# Designing a minibinder against methylmalonyl-CoA epimerase

A tyrosine, with a threonine on one side and an aspartate on the other, stands out on a strand of methylmalonyl-CoA epimerase from Chloroflexota. That strand and a nearby helix form most of the site addressed here by a 91-residue minibinder. All structures and binding outcomes below come from computation, and none has been measured.

Target, possibly one domain of the enzyme: MFTHIDHIGIAVDDLDHVLNIYCGIFGLQVTYDESVPEQGTRAIFLSAPSGPDIELLVPLHEESPVGKFLAKRGPGMHHICYAVPNLTAAIEDCLAAGLQMIDTMPRIGAKGKRLAFVHPKAVGGTLIELYEAK

Starting binder: MEYELKKSYKEIVSILKKFVKKYPSFELNEKNNELGAVSITAIGKRPTFQMSFFKKDEKTVQLNIYLFPIFKPKETLEKEALYYLEEFLKL

Predicted structure:
Amino acid sequence: MFTHIDHIGIAVDDLDHVLNIYCGIFGLQVTYDESVPEQGTRAIFLSAPSGPDIELLVPLHEESPVGKFLAKRGPGMHHICYAVPNLTAAIEDCLAAGLQMIDTMPRIGAKGKRLAFVHPKAVGGTLIELYEAK
Amino acid sequence: MEYELKKSYKEIVSILKKFVKKYPSFELNEKNNELGAVSITAIGKRPTFQMSFFKKDEKTVQLNIYLFPIFKPKETLEKEALYYLEEFLKL
Repeated sequence: MFTHIDHIGIAVDDLDHVLNIYCGIFGLQVTYDESVPEQGTRAIFLSAPSGPDIELLVPLHEESPVGKFLAKRGPGMHHICYAVPNLTAAIEDCLAAGLQMIDTMPRIGAKGKRLAFVHPKAVGGTLIELYEAK
Repeated sequence: MEYELKKSYKEIVSILKKFVKKYPSFELNEKNNELGAVSITAIGKRPTFQMSFFKKDEKTVQLNIYLFPIFKPKETLEKEALYYLEEFLKL
């Protein structure tokens, strides 16, 4: 079904501090930084030479999903994203297996990628994102 | 620090390749070049600031400068970043 882990999403309440540590000390580089108004989120991707990216999720407003996450749980791990070669087929396979889905149809997210979320209850409590890799 | 540059993305990438040859203490990152994003990072003993260039349209590029003021004051890094931005704009 999936080929690799694309990124790990982290909800952030102090962006300057997180950038100092992840970039200034750990040596990750900012490779994407755009607002995604449909999600109410500024998405910042940090990259190492290899392996999955870190996606920093900065709420544009308190009512956004990330804003609500921060208010309820504080900053920290938000989701794991798996890359899939065919998102529609992956959604169909998950539904056929009886997995509870947040998204039963693809939608557009950061970097213009097609994505769908699997409900955390389906997979043991972690929010799973499926990204279509071309 | 955010700027809008009236140059095409292709011009920016060309200038950046010249820039990192002239200033080898910078690291070029082209991971998201197909998405219209490229960056250079000032690396002495560790990263101190990064300039990220994002294609906005056919003639405009957004520049974001990220400062990492851990071992140097923010104002010192700001002055260094502005110096190298001026050097970049001369190329």

Each step makes one replacement in the binder and compares the result with the parent, the best design so far.

## Step 1: F68Q

F68Q leaves predicted binding unchanged. The binder's loop residue Phe68 rests against Leu19, Cys23 and Gly24 of the target helix. Glutamine keeps the last two and trades Leu19 for Asn20, while binder Gln50 loses its nonpolar contact with target Val30. An aromatic ring seems dispensable here. The starting design remains the parent.

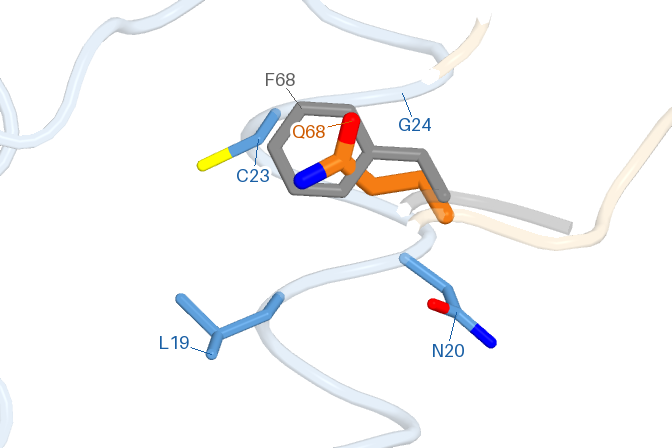
F68Q beside target Leu19, Asn20, Cys23 and Gly24, with the old side chain gray, the new one orange and target residues blue. Only one of the repeated predictions is pictured each time, with dashes for its possible hydrogen bonds; the text goes by what most predictions agree on, which may be fewer bonds.

## Step 2: F54M

With F54M, the design ranks higher. On the binder's fourth strand, Phe54 touches target Tyr32, whereas methionine reaches both Tyr32 and Asp33. Binder Lys31 adds a contact with target Thr31 and a hydrogen bond to Ser47, and binder Asn32 meets Tyr32, although binder Gln50 leaves Gln29. A flexible chain may fit this surface more easily than a rigid ring. F54M is carried forward.

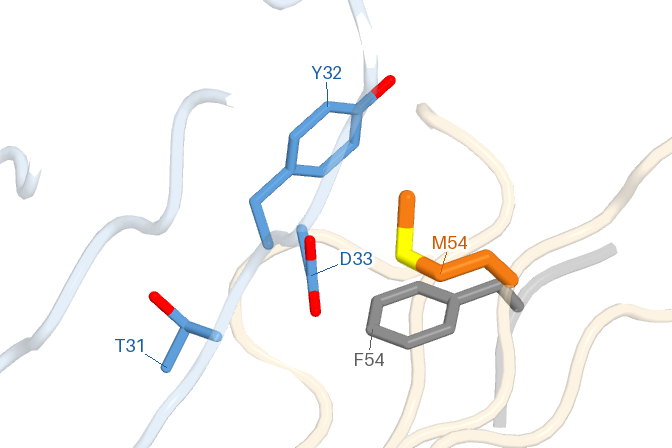
F54M with target Thr31, Tyr32 and Asp33.

## Step 3: P47S

P47S is predicted to be harmful. The binder's Pro47 lies in a loop that only grazes target Cys23, Gly24 and Gly27, and serine still grazes the first two. So small a difference hardly explains the result, though proline's constrained backbone may help hold the loop in shape. Proline stays.

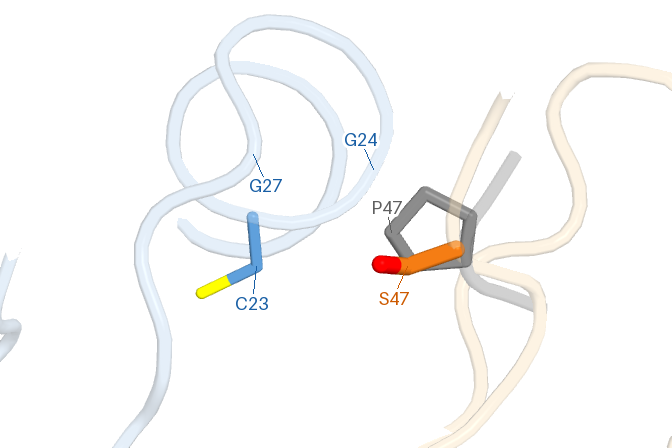
P47S near target Cys23, Gly24 and Gly27.

## Step 4: E34N

The model finds the E34N design more likely to bind. Neither glutamate nor asparagine at this binder loop position makes a lasting contact with the target, so the contacts offer no explanation. Removing a negative charge or altering the loop's preferred shape might matter. E34N joins F54M in the parent.

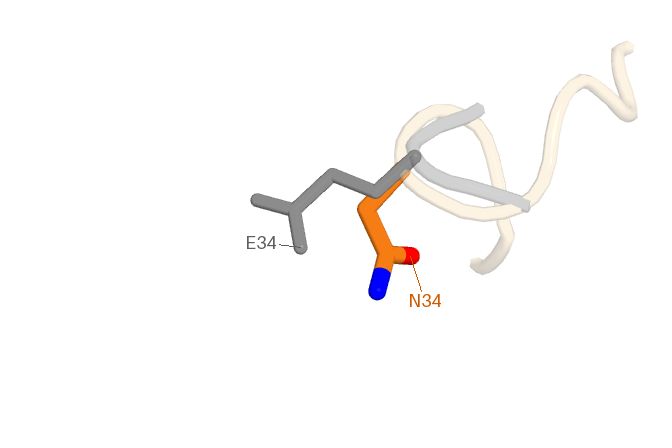
E34N, with no target residue close enough to be drawn.

## Step 5: E27D

E27D is predicted to be harmless. From the binder's second strand, Glu27 hydrogen-bonds to target Gln29, and aspartate does the same despite being one carbon shorter. Either carboxylate apparently reaches the amide, and the parent keeps glutamate.

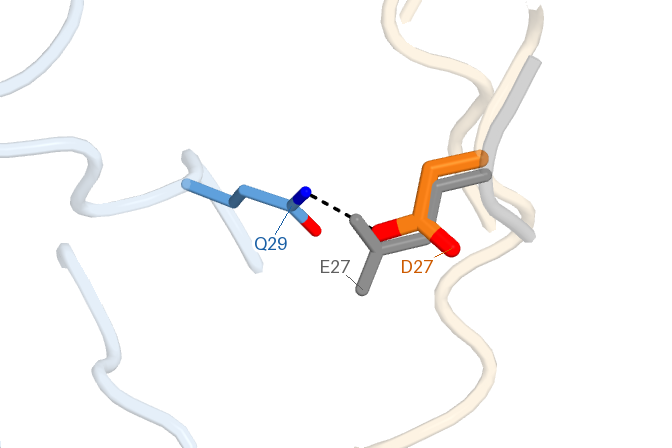
E27D and target Gln29.

## Step 6: K31L

K31L brings a large predicted loss. The binder's loop residue Lys31 forms a salt bridge with target Asp53, hydrogen-bonds to Ser47 and leans on Thr31. Leucine touches target Gln29, Thr31, Ser47 and Ala48 but can make neither polar interaction.

The binder also shifts on the target. Its Glu27 and Asn32 lose their hydrogen bonds, and its Glu2 comes near the like-charged target Asp33. The lysine's charge probably helps fix the whole arrangement, and it is retained.

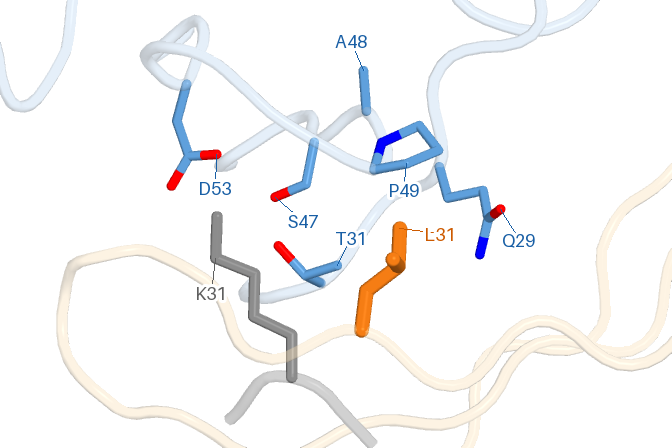
K31L among target Gln29, Thr31, Ser47, Ala48, Pro49 and Asp53.

## Step 7: R46K

After R46K, the ranking is about the same. Arg46, in a binder loop, brushes target Gly24 and Ile25, while lysine keeps the positive charge but has no persistent contact. That light touch seems to contribute little, and the parent is unaltered.

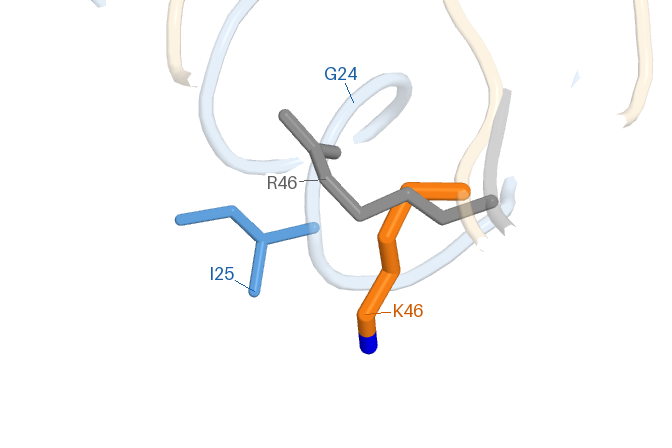
R46K near target Gly24 and Ile25.

## Step 8: S52L

Predicted binding is improved by S52L. Ser52, on the binder's fourth strand, scarcely reaches target Val30, whereas leucine lies against Thr31 and Tyr32. The larger, nonpolar side chain plausibly fills space that serine leaves open. The gain comes even though binder Met54 gives up Tyr32, and binder Lys31 loses its Thr31 contact and its bond to Ser47. S52L enters the parent.

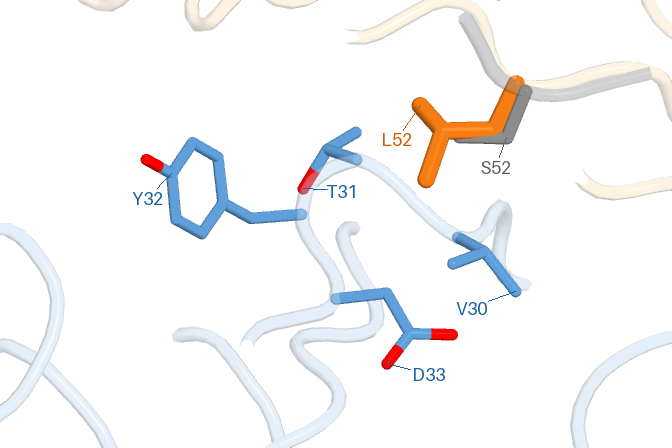
S52L with target Val30, Thr31, Tyr32 and Asp33.

## Step 9: E27D

E27D, now made in the parent carrying Leu52, again has no clear predicted effect. Both acids at this binder position hydrogen-bond to target Gln29, so the tolerance for a shorter side chain holds in both backgrounds. Glu27 stays.

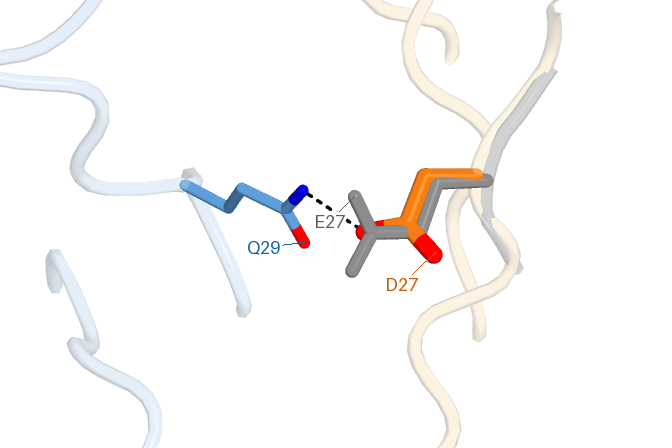
E27D beside target Gln29.

## Step 10: F68Y

The F68Y design ranks level with the parent. Tyrosine in this binder loop covers the same target residues as phenylalanine, Leu19, Cys23 and Gly24, and its hydroxyl finds no hydrogen-bond partner on the target. Taken with the glutamine result, this suggests a position that accepts some polarity. Phe68 is kept.

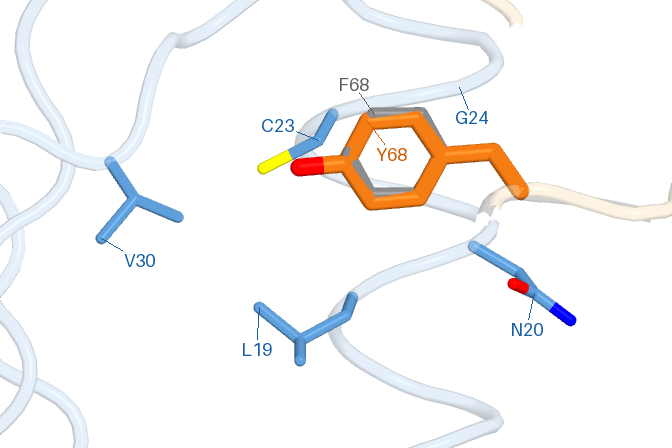
F68Y with target Leu19, Asn20, Cys23, Gly24 and Val30.

## Step 11: N32I

N32I reduces predicted binding. The binder's loop residue Asn32 hydrogen-bonds to the backbone of target Thr31, and isoleucine can only rest against that residue. Three other pairings vanish: binder Lys31 with target Asp53, binder Leu35 with target Lys111, and binder Ala37 with target Tyr32. The amide may therefore position this whole stretch of the binder. Asparagine stays.

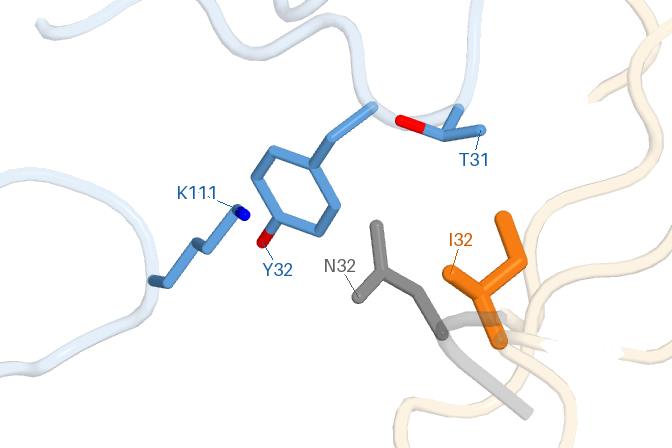
N32I with target Thr31, Tyr32 and Lys111.

## Step 12: L67K

By the model, L67K makes binding neither more nor less likely. Leucine and lysine on the binder's fifth strand both make only glancing contact with target Asn20, which may be why the added charge matters so little. The replacement is not adopted.

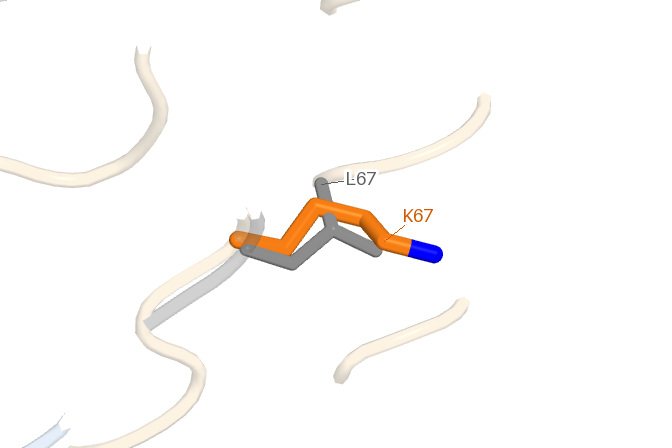
L67K, with no target residue near enough to be shown.

## Step 13: P69E

P69E comes out as neutral for predicted binding. The binder's loop residue Pro69 just skims target Asn20. Glutamate, which has the backbone NH that proline lacks, hydrogen-bonds to Asn20 through its main chain. Binder Ile70 meanwhile loses target Gly24, and the two effects may cancel. The parent keeps proline.

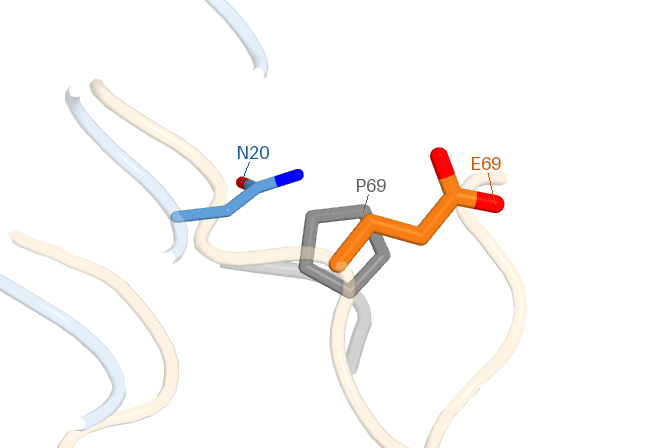
P69E and target Asn20.

## Step 14: Q50Y

The Q50Y design ranks far lower. Gln50, on the binder's fourth strand, lies against target Gln29 and Val30 and hydrogen-bonds to the Val30 backbone. Tyrosine extends its contacts to Cys23 and Leu28 and bonds to the Leu28 backbone instead, while binder Ser39 takes up a bond to Val30. The wider contact does not help, perhaps because the ring is too bulky where glutamine's amide fits neatly. Gln50 is retained.

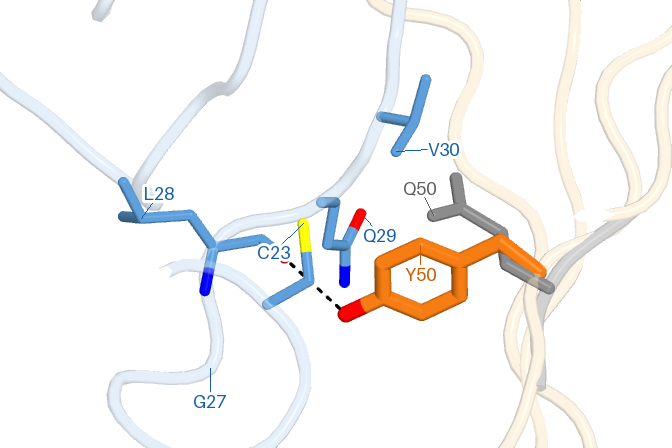
Q50Y among target Cys23, Gly27, Leu28, Gln29 and Val30.

## Step 15: S39K

S39K is predicted to be very harmful. Ser39, on the binder's third strand, lightly touches target Val30, and lysine spreads across Gln29, Val30 and Thr31. Binder Lys31 gains contacts with target Thr31 and Ser47, but binder Gln50 stops nestling against Val30 and forms a bond to the Leu28 backbone. A long, charged side chain probably crowds this spot, with no acidic partner to compensate. Serine stays.

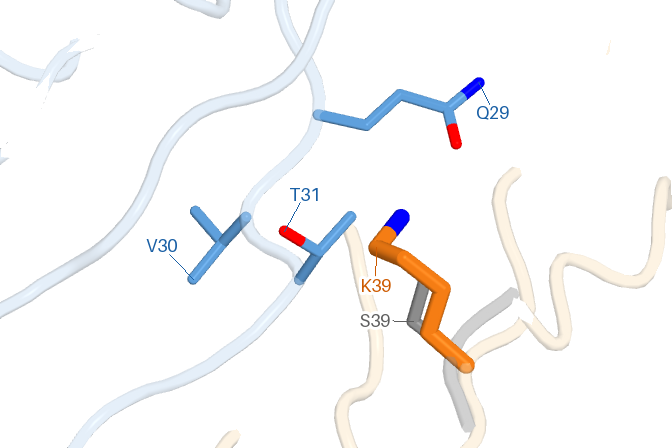
S39K with target Gln29, Val30 and Thr31.

## Step 16: L35I

L35I yields neither a predicted gain nor a loss. Both isomers in this binder loop sit against target Tyr32 and Lys111, and binder Met54 regains Tyr32. The position of the side-chain branch seems unimportant, and Leu35 remains.

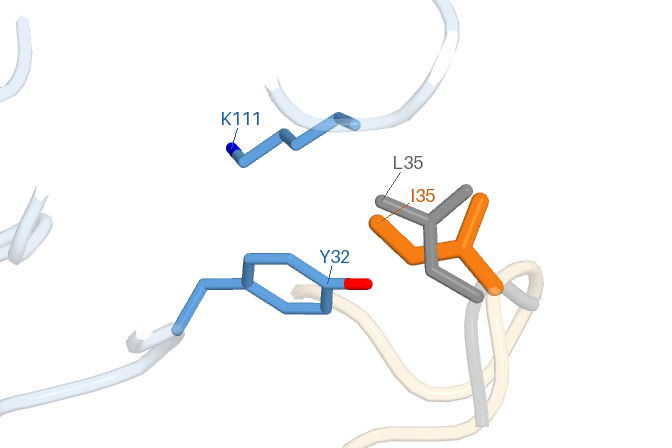
L35I beside target Tyr32 and Lys111.

## Step 17: L52Y

With L52Y, predicted binding is essentially unchanged. The binder's Leu52 touches target Thr31 and Tyr32, while tyrosine touches Val30, Tyr32 and Asp33 and hydrogen-bonds to the Asp33 backbone. Binder Lys31 recovers Thr31 and Ser47 on the target, but binder Met54 swaps Asp33 for Tyr32 and binder Ile70 loses Gly24. Both large residues reach Tyr32, which may be what serine lacked. Leucine is kept.

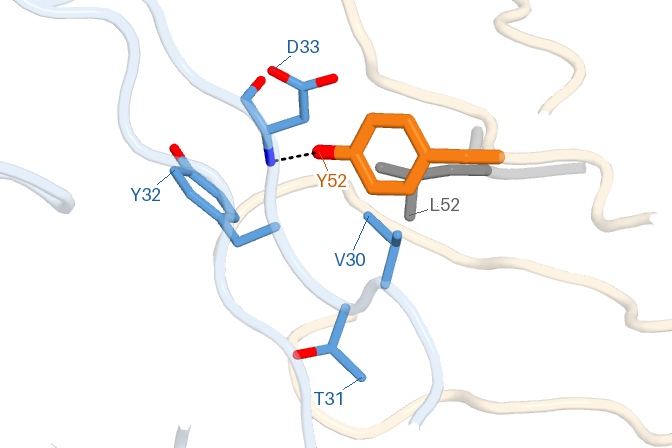
L52Y with target Val30, Thr31, Tyr32 and Asp33.

## The final design

The best design carries E34N, S52L and F54M. It ranks far higher than the start, and the model is confident in its interface.

Final binder: MEYELKKSYKEIVSILKKFVKKYPSFELNEKNNNLGAVSITAIGKRPTFQMLFMKKDEKTVQLNIYLFPIFKPKETLEKEALYYLEEFLKL

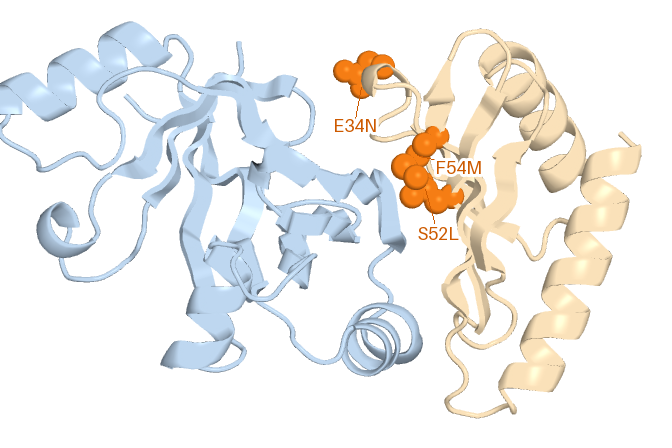
The final complex, with the target pale blue, the binder pale orange and the side chains that differ from the start as orange spheres.

## What this target wants from a binder

The predictions favor specific polar partners for the target's strands: a positive side chain at binder position 31 for Asp53, and amides at binder positions 32 and 50 for the backbones of Thr31 and Val30. Either acid at binder position 27 suits target Gln29. Binder Asn29 also bonds to Gln29, and binder Asn64 and Tyr66 to target Asp33, though these three were never varied.

Around target Tyr32 and Asp33, the model prefers leucine or tyrosine to serine at binder position 52 and methionine to phenylalanine at 54, and it accepts leucine or isoleucine at 35. Binder Phe68 and Ile70 cover the target helix, with glutamine or tyrosine tolerated at 68. In the binder's loops, Pro47 and Asn34 are favored for reasons the contacts leave unclear.

The predictions argue against aliphatic replacements for binder Lys31 or Asn32, a bulky ring at position 50, a long charged side chain at 39 and serine at 47. Extra contacts are no guarantee of a predicted gain, particularly when they disturb the binder's fit against target Val30.